Interviewer: What is the target, and where does the binder sit?

Designer: It is a Tox-REase-5 domain-containing protein from Mycobacterium paragordonae, possibly just one domain of it. The binder, a nanobody, sits against a mostly helical patch with an adjoining loop. All complexes here are computed models, so every outcome is a prediction rather than a measurement.

Interviewer: The target sequence is: MPYQGQISGMERPPSGYLPEYVEINPQTGLPVDYDGHVLRGPREVFLEAKDGFRGLAFAPDNSYWLSRAEGAVGQATRQLDALPEGAVLEWHVSDPYGAAALRELFDSNGLYDVTVIYTPKL

The starting nanobody, numbered sequentially along its chain, is: EVQLVESGGGLVQPGGSLRLSCTASGMTFDNYFMGWYRQAPGNQRELAATIGSGGVKIYADSVKGRFTISRDKNTVYLQMNSLKPEDTAVYYCHLRVYLGKGSYEDYWGQGTQVTVSS

Structure prediction before any mutation:
Amino acid sequence: MPYQGQISGMERPPSGYLPEYVEINPQTGLPVDYDGHVLRGPREVFLEAKDGFRGLAFAPDNSYWLSRAEGAVGQATRQLDALPEGAVLEWHVSDPYGAAALRELFDSNGLYDVTVIYTPKL
Amino acid sequence: EVQLVESGGGLVQPGGSLRLSCTASGMTFDNYFMGWYRQAPGNQRELAATIGSGGVKIYADSVKGRFTISRDKNTVYLQMNSLKPEDTAVYYCHLRVYLGKGSYEDYWGQGTQVTVSS
């Protein structure tokens, strides 16, 4: 079962495209996508699923992981900017070293409002 | 031709501070990482800190909380605080320019010695 579907609670159809949860950035007017959206009581929780990211912990100067780091910070920044008032953003990461590395990456870049959670694959 | 000009190395006591700078000339870059690698005698060159053209900062675990990388146009700065003897190394300015489709070019400065001696 694809990890994105595990986190969002949706299964990916054979076409390969999942429905997106889209918010509009109020300053730019541009859409921002999230992998999932749930309610925990009255609180909106927007979910992002990341399968892996172990290499960010162990090969951070590898060309691929530098690019993934830049993409992750950019994505999380856009997601926070568009997040509705009172909502929370959770990044669920399937690898515990990847989760730790993303937490430190976000801290080093001022993204304190992203909750990064290690969520094992089922 | 791309040139990287480094400065700021030297000798300091443990707990001291140094600030490295590196200026890139010869090209305008849209997509890159620029920063420092360091090499102690007998060791492989390792990343210390780098900053992307979009502002993303990446640090080695051994320097987090003590080193701060920043950029002003074509110049990057590495503020090195709470220096330890283990930080003793030649620090090389590094520029990686991405050319698309996974290709990139690396450029290296000549290196500047940082020595932390008790």

How do they meet?

Designer: The binder's CDR1 and CDR2 loops cover target Leu66, Ala69, Glu70 and Val73, with CDR2 also reaching Ser108 and Asn109. CDR3 meets target Asp61 and Ser63. In the framework, Leu47 touches target Asp61, and Lys64 forms a salt bridge with target Glu104.

Interviewer: Each trial mutates the best binder so far, the baseline. What about tyrosine in place of Ile58, a CDR2 residue resting on target Leu66 and Ala69?

Designer: Predicted affinity falls sharply, and no reliable pose emerges. The ring may be too bulky for that spot.

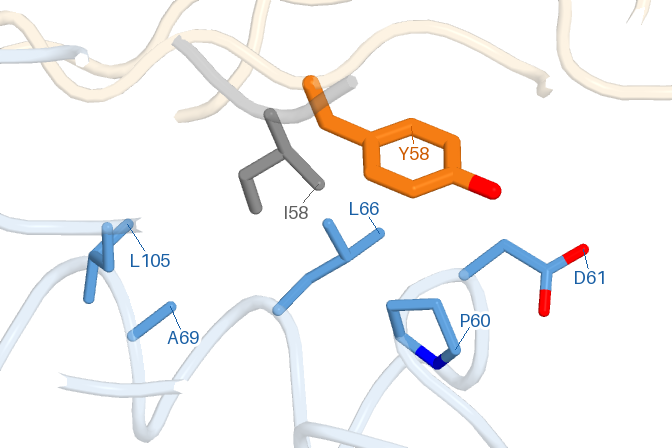
Tyrosine in place of Ile58, with the old side chain gray, the new one orange, and target residues including Leu66, Ala69 and Leu105 blue. The close-ups each come from a single predicted structure, whose polar contacts are dashed; some don't hold up in repeat predictions, and the text doesn't count them.

Interviewer: And histidine in place of Tyr104, which lies against target Ser63 from CDR3?

Designer: It underperforms in silico. With no dependable pose, the cause is unclear.

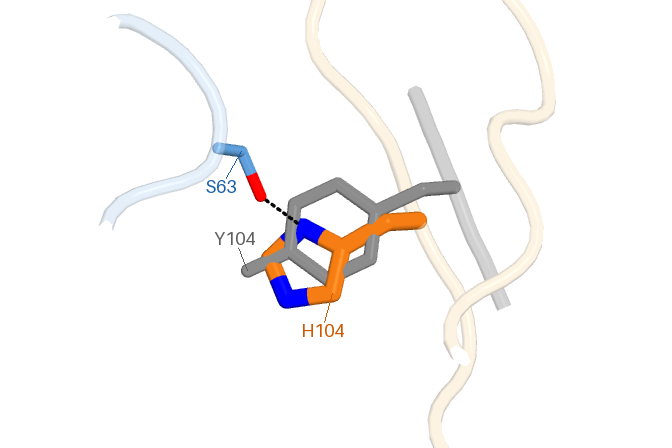
Histidine in place of Tyr104, with target Ser63.

Interviewer: Glutamine in place of Tyr59, the CDR2 residue touching target Ser108?

Designer: That is predicted to weaken binding greatly. The binder's placement becomes uncertain, perhaps because a flexible amide cannot replace the ring's flat surface.

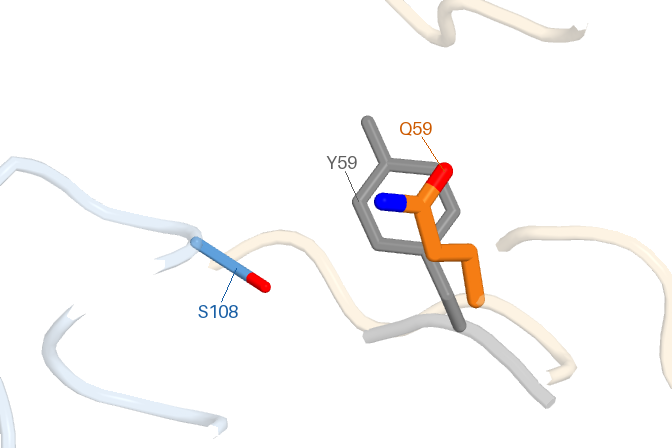
Glutamine in place of Tyr59, with target Ser108.

Interviewer: Take tryptophan in place of Phe33 with serine in place of Tyr98. In CDR1, Phe33 contacts target Leu66 and Glu70, while CDR3's Tyr98 grazes target Ser63 and Leu66.

Designer: The predicted effect is strongly negative, with no trustworthy pose. This trial alone cannot apportion the blame.

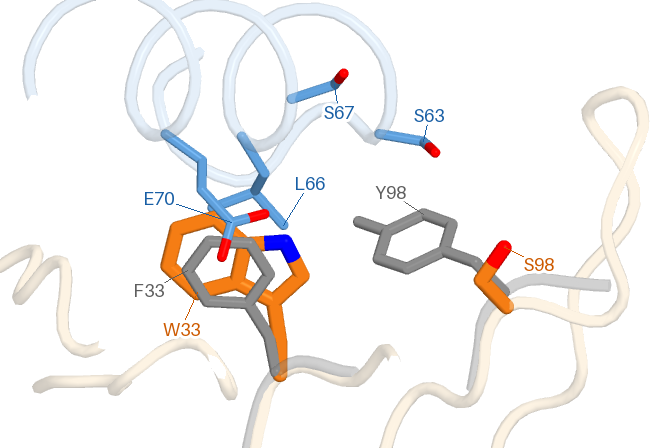
Tryptophan in place of Phe33 and serine in place of Tyr98, overlaid on the baseline pose with target Ser63, Leu66, Ser67 and Glu70.

Interviewer: What about aspartate in place of Tyr104, beside target Ser63?

Designer: Predicted affinity rises, making this the baseline. Aspartate hydrogen-bonds to that serine, and binder Tyr98 settles against it too. A short carboxylate probably suits the hydroxyl better than either tyrosine's or histidine's ring.

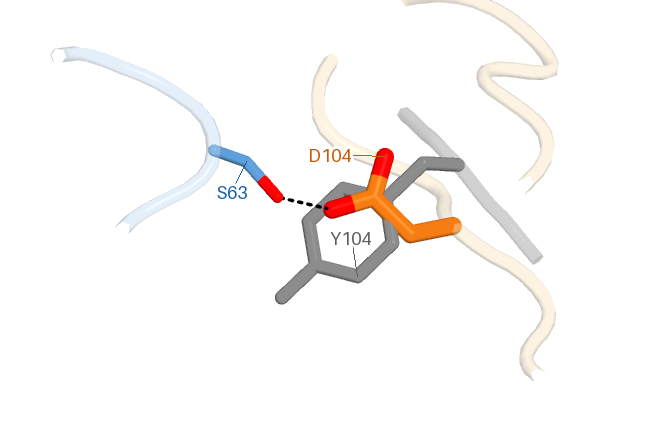
Aspartate in place of Tyr104, with target Ser63.

Interviewer: Then lysine in place of Tyr98, which now leans on target Ser63?

Designer: It is predicted to strengthen binding and is carried forward. Lysine makes a hydrogen bond to target Ser67 and a salt bridge with Glu70. Its long reach and charged tip seem to suit this polar stretch of helix.

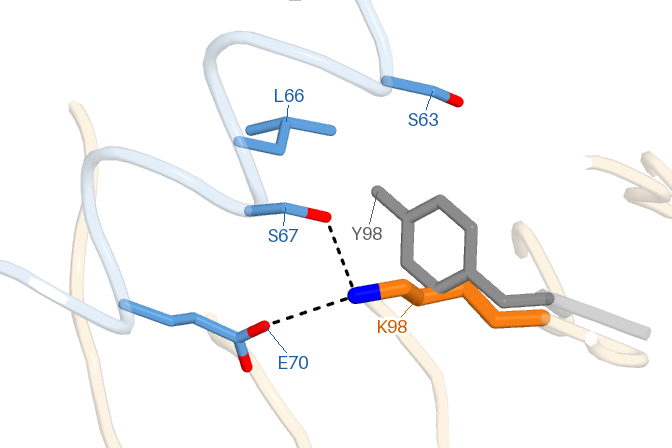
Lysine in place of Tyr98, with target Ser63, Leu66, Ser67 and Glu70.

Interviewer: And tyrosine in place of Asp104, exchanging the hydrogen-bond partner of target Ser63 for the original residue?

Designer: It underperforms badly in silico and has no convincing pose. That suggests aspartate's bond still matters with Lys98 present.

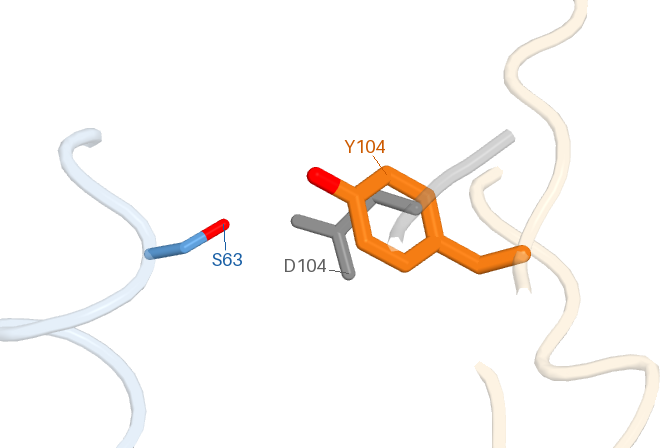
Tyrosine in place of Asp104, overlaid on the baseline pose with target Ser63.

Interviewer: Tyrosine in place of Val56, where CDR2 meets target Glu70 and Val73?

Designer: Predicted affinity drops steeply. The binder cannot be placed with confidence, possibly because the ring crowds a helix that valine fits closely.

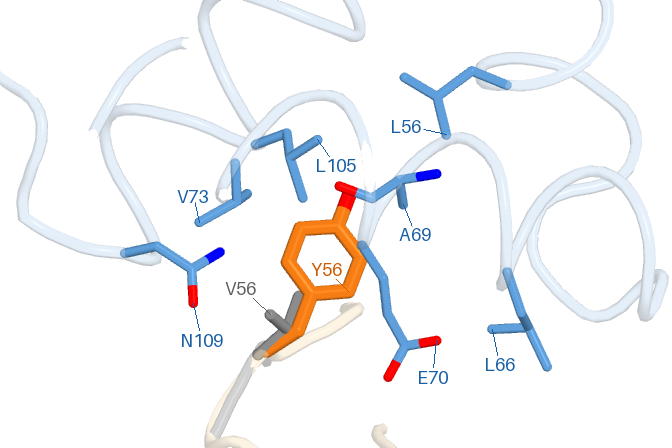
Tyrosine in place of Val56, overlaid on the baseline pose with target residues including Glu70 and Val73.

Interviewer: How about serine in place of Gly55 with leucine in place of Ile58? In this baseline, the glycine brushes target Asn109 and the isoleucine touches target Leu66.

Designer: The predicted effect is about neutral, so neither is kept. Serine still only brushes Asn109. Leucine reaches target Leu66, Ala69 and Leu105, but binder Lys98 loses its salt bridge, so gains and losses may cancel.

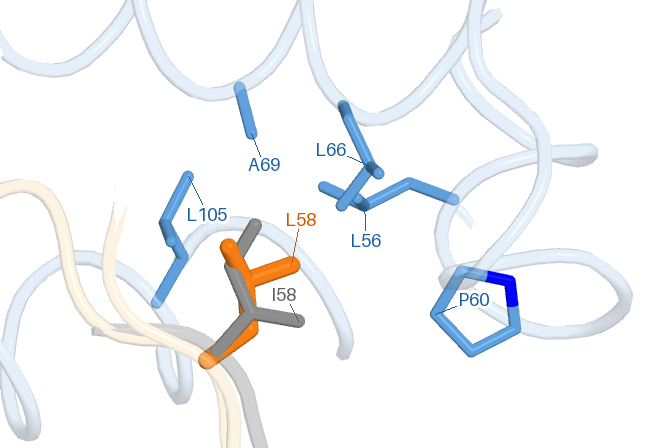
Leucine in place of Ile58, with target residues including Leu66, Ala69 and Leu105.

Interviewer: Asparagine in place of Tyr59, which rests on target Ser108, plus serine in place of Asp104, which bonds to target Ser63?

Designer: Together they are predicted to weaken binding severely, leaving no reliable pose. Disturbing two separate contacts may be too much, though their shares are unknown.

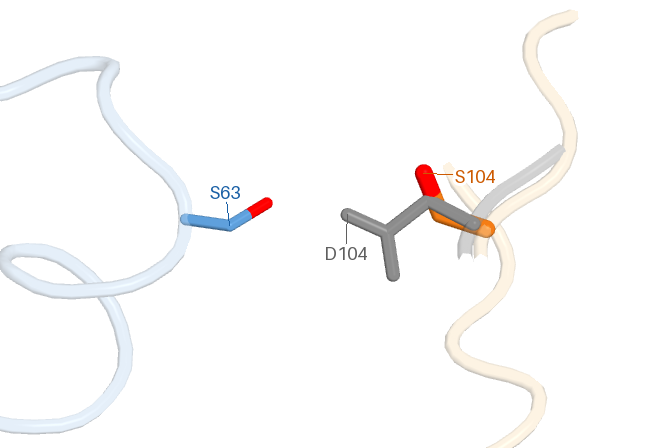
Serine in place of Asp104, overlaid on the baseline pose with target Ser63.

Interviewer: What does tryptophan in place of Phe33 do alone, over target Leu66 and Glu70?

Designer: Predicted affinity is essentially unchanged, and the baseline stays. Tryptophan keeps both contacts, while binder Ile58 loses target Leu66 and binder Lys98 loses its bonds to Ser67 and Glu70. The contacts don't explain why that costs so little.

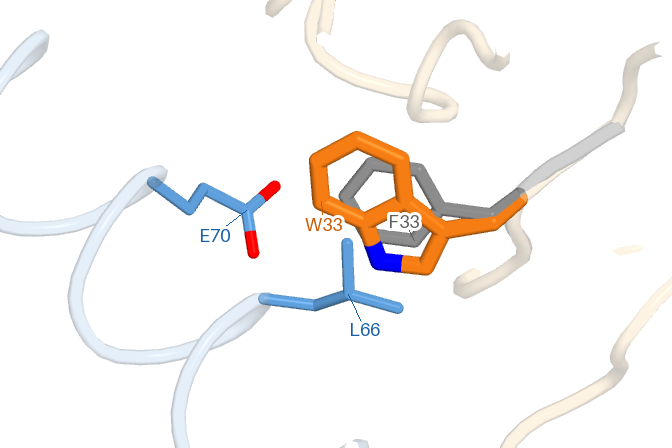
Tryptophan in place of Phe33, with target Leu66 and Glu70.

Interviewer: Consider leucine in place of both Gly54 and Arg96. The CDR2 glycine has no steady contact, and the CDR3 arginine hydrogen-bonds to the backbone of target Asp61.

Designer: The pair outperforms in silico and joins the baseline. Leu54 lies against target Glu70, and Leu96 against target Ser63. Binder Lys98 trades its salt bridge for a hydrogen bond to Ser63, and binder Lys64 regains its bridge to target Glu104, which had lapsed. Added packing may explain the gain, but neither mutation can be credited alone.

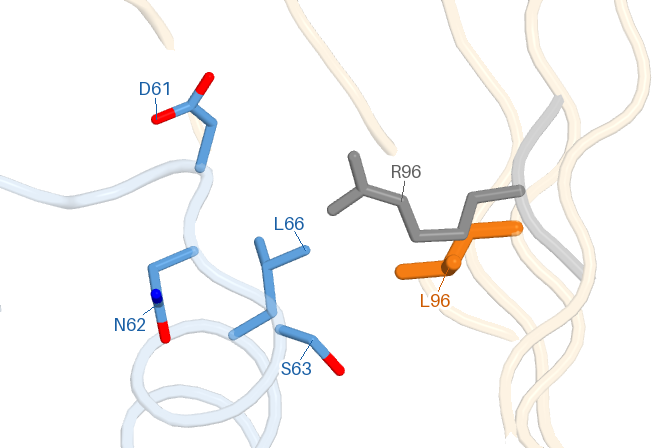
Leucine in place of Arg96, with target Asp61, Asn62, Ser63 and Leu66.

Interviewer: Arginine in place of Lys57, a CDR2 residue whose backbone hydrogen-bonds to target Asn109?

Designer: It performs about equally in silico and isn't kept. The bond persists, presumably because it doesn't rely on the side chain.

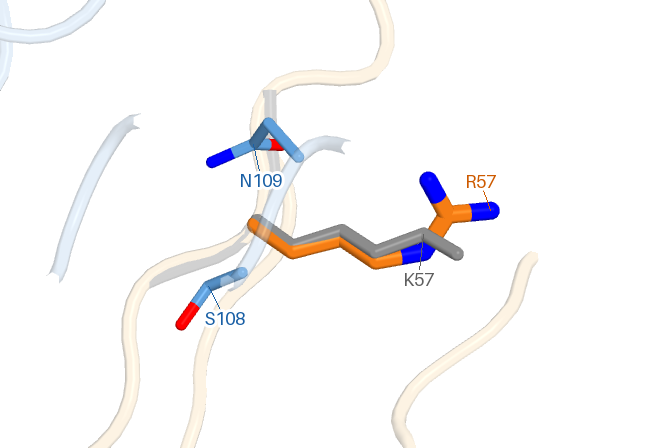
Arginine in place of Lys57, with target Ser108 and Asn109.

Interviewer: And on this baseline, tryptophan in place of Phe33, still against target Leu66 and Glu70?

Designer: Again the predicted effect is roughly neutral, so phenylalanine stays. Tryptophan covers the same residues, and its extra size apparently adds little.

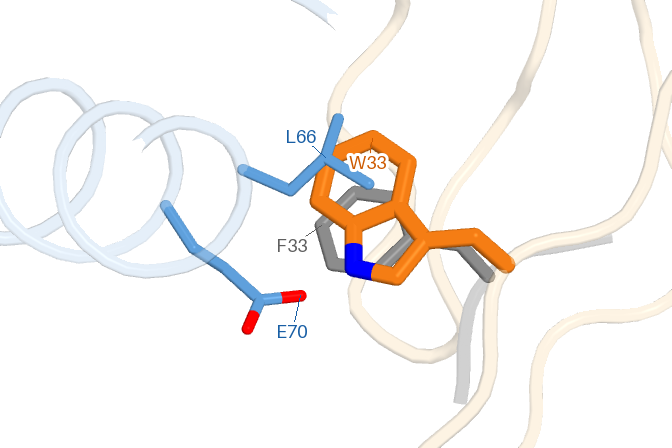
Tryptophan in place of Phe33, with target Leu66 and Glu70.

Interviewer: Tyrosine in place of Phe33, with those same neighbors?

Designer: Predicted affinity falls. Tyrosine keeps the packing and adds hydrogen bonds to target Glu70 and the backbone of Leu66, so the contacts alone don't explain it. Stripping water from the hydroxyl may cost more than those bonds repay.

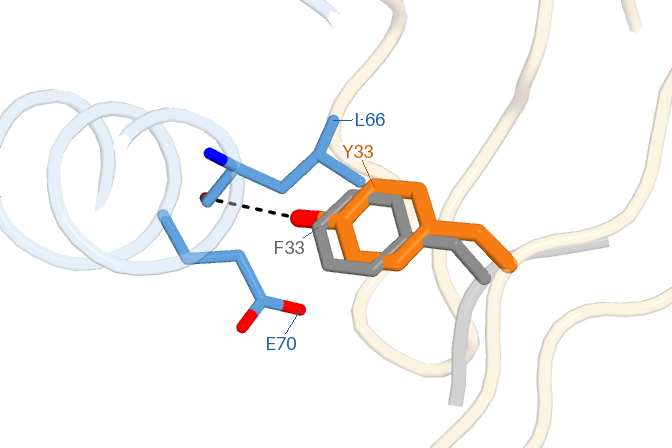
Tyrosine in place of Phe33, with target Leu66 and Glu70.

Interviewer: Serine in place of Gly52, which skims target Glu70 from CDR2?

Designer: Predicted affinity holds about level, and the baseline stands. Serine touches and hydrogen-bonds to Glu70, and binder Ile58 picks up target Ala69. The new bond may merely replace one to water.

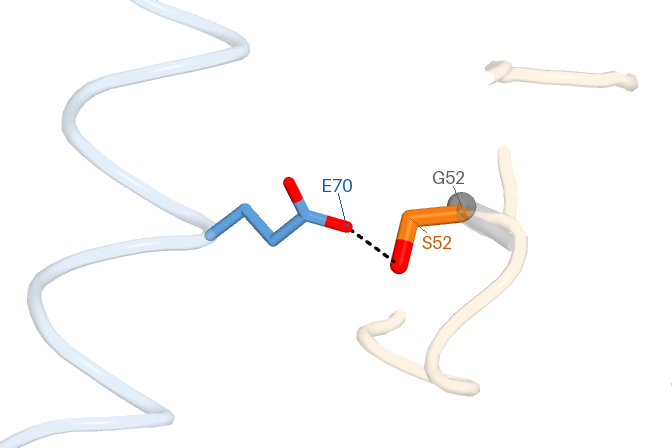
Serine in place of Gly52, with target Glu70.

Interviewer: Which design comes out best overall?

Designer: The one with leucine in place of Gly54 and Arg96, lysine in place of Tyr98, and aspartate in place of Tyr104. It far outperforms the start in silico, with a confidently modeled interface. Its sequence is: EVQLVESGGGLVQPGGSLRLSCTASGMTFDNYFMGWYRQAPGNQRELAATIGSLGVKIYADSVKGRFTISRDKNTVYLQMNSLKPEDTAVYYCHLLVKLGKGSDEDYWGQGTQVTVSS

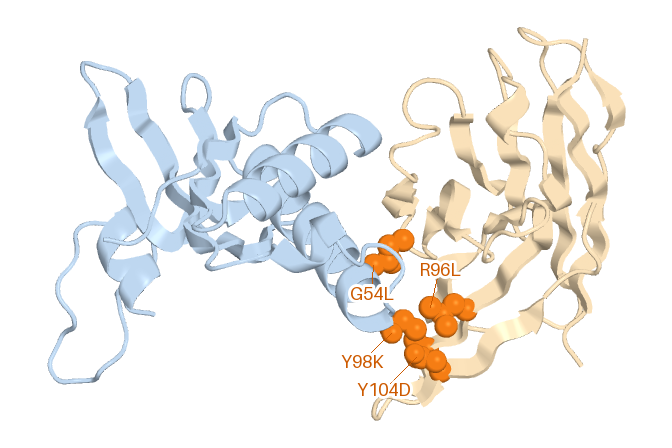
The whole final complex, with the target pale blue, the binder pale orange and the side chains that differ from the start as orange spheres.

Interviewer: So what does this target want from a binder?

Designer: Around target Ser63 and Ser67, the predictions favor hydrogen-bond partners: aspartate at binder position 104 and lysine at 98. Along target Leu66, Glu70 and Val73, they favor nonpolar packing, with phenylalanine or tryptophan at binder position 33 and compact valine at 56. Leucines at 54 and 96 are favored as a pair. The preferred design also keeps binder Tyr59 on target Ser108, the Lys57 backbone on Asn109, Leu47 on Asp61 and Lys64 paired with Glu104.

The predictions argue against tyrosine at binder positions 33, 56 and 58, tyrosine or histidine at 104, and trading the ring at 59 for an amide. They appear to reward side chains that fit the available space, and an extra hydrogen bond does not by itself raise predicted affinity.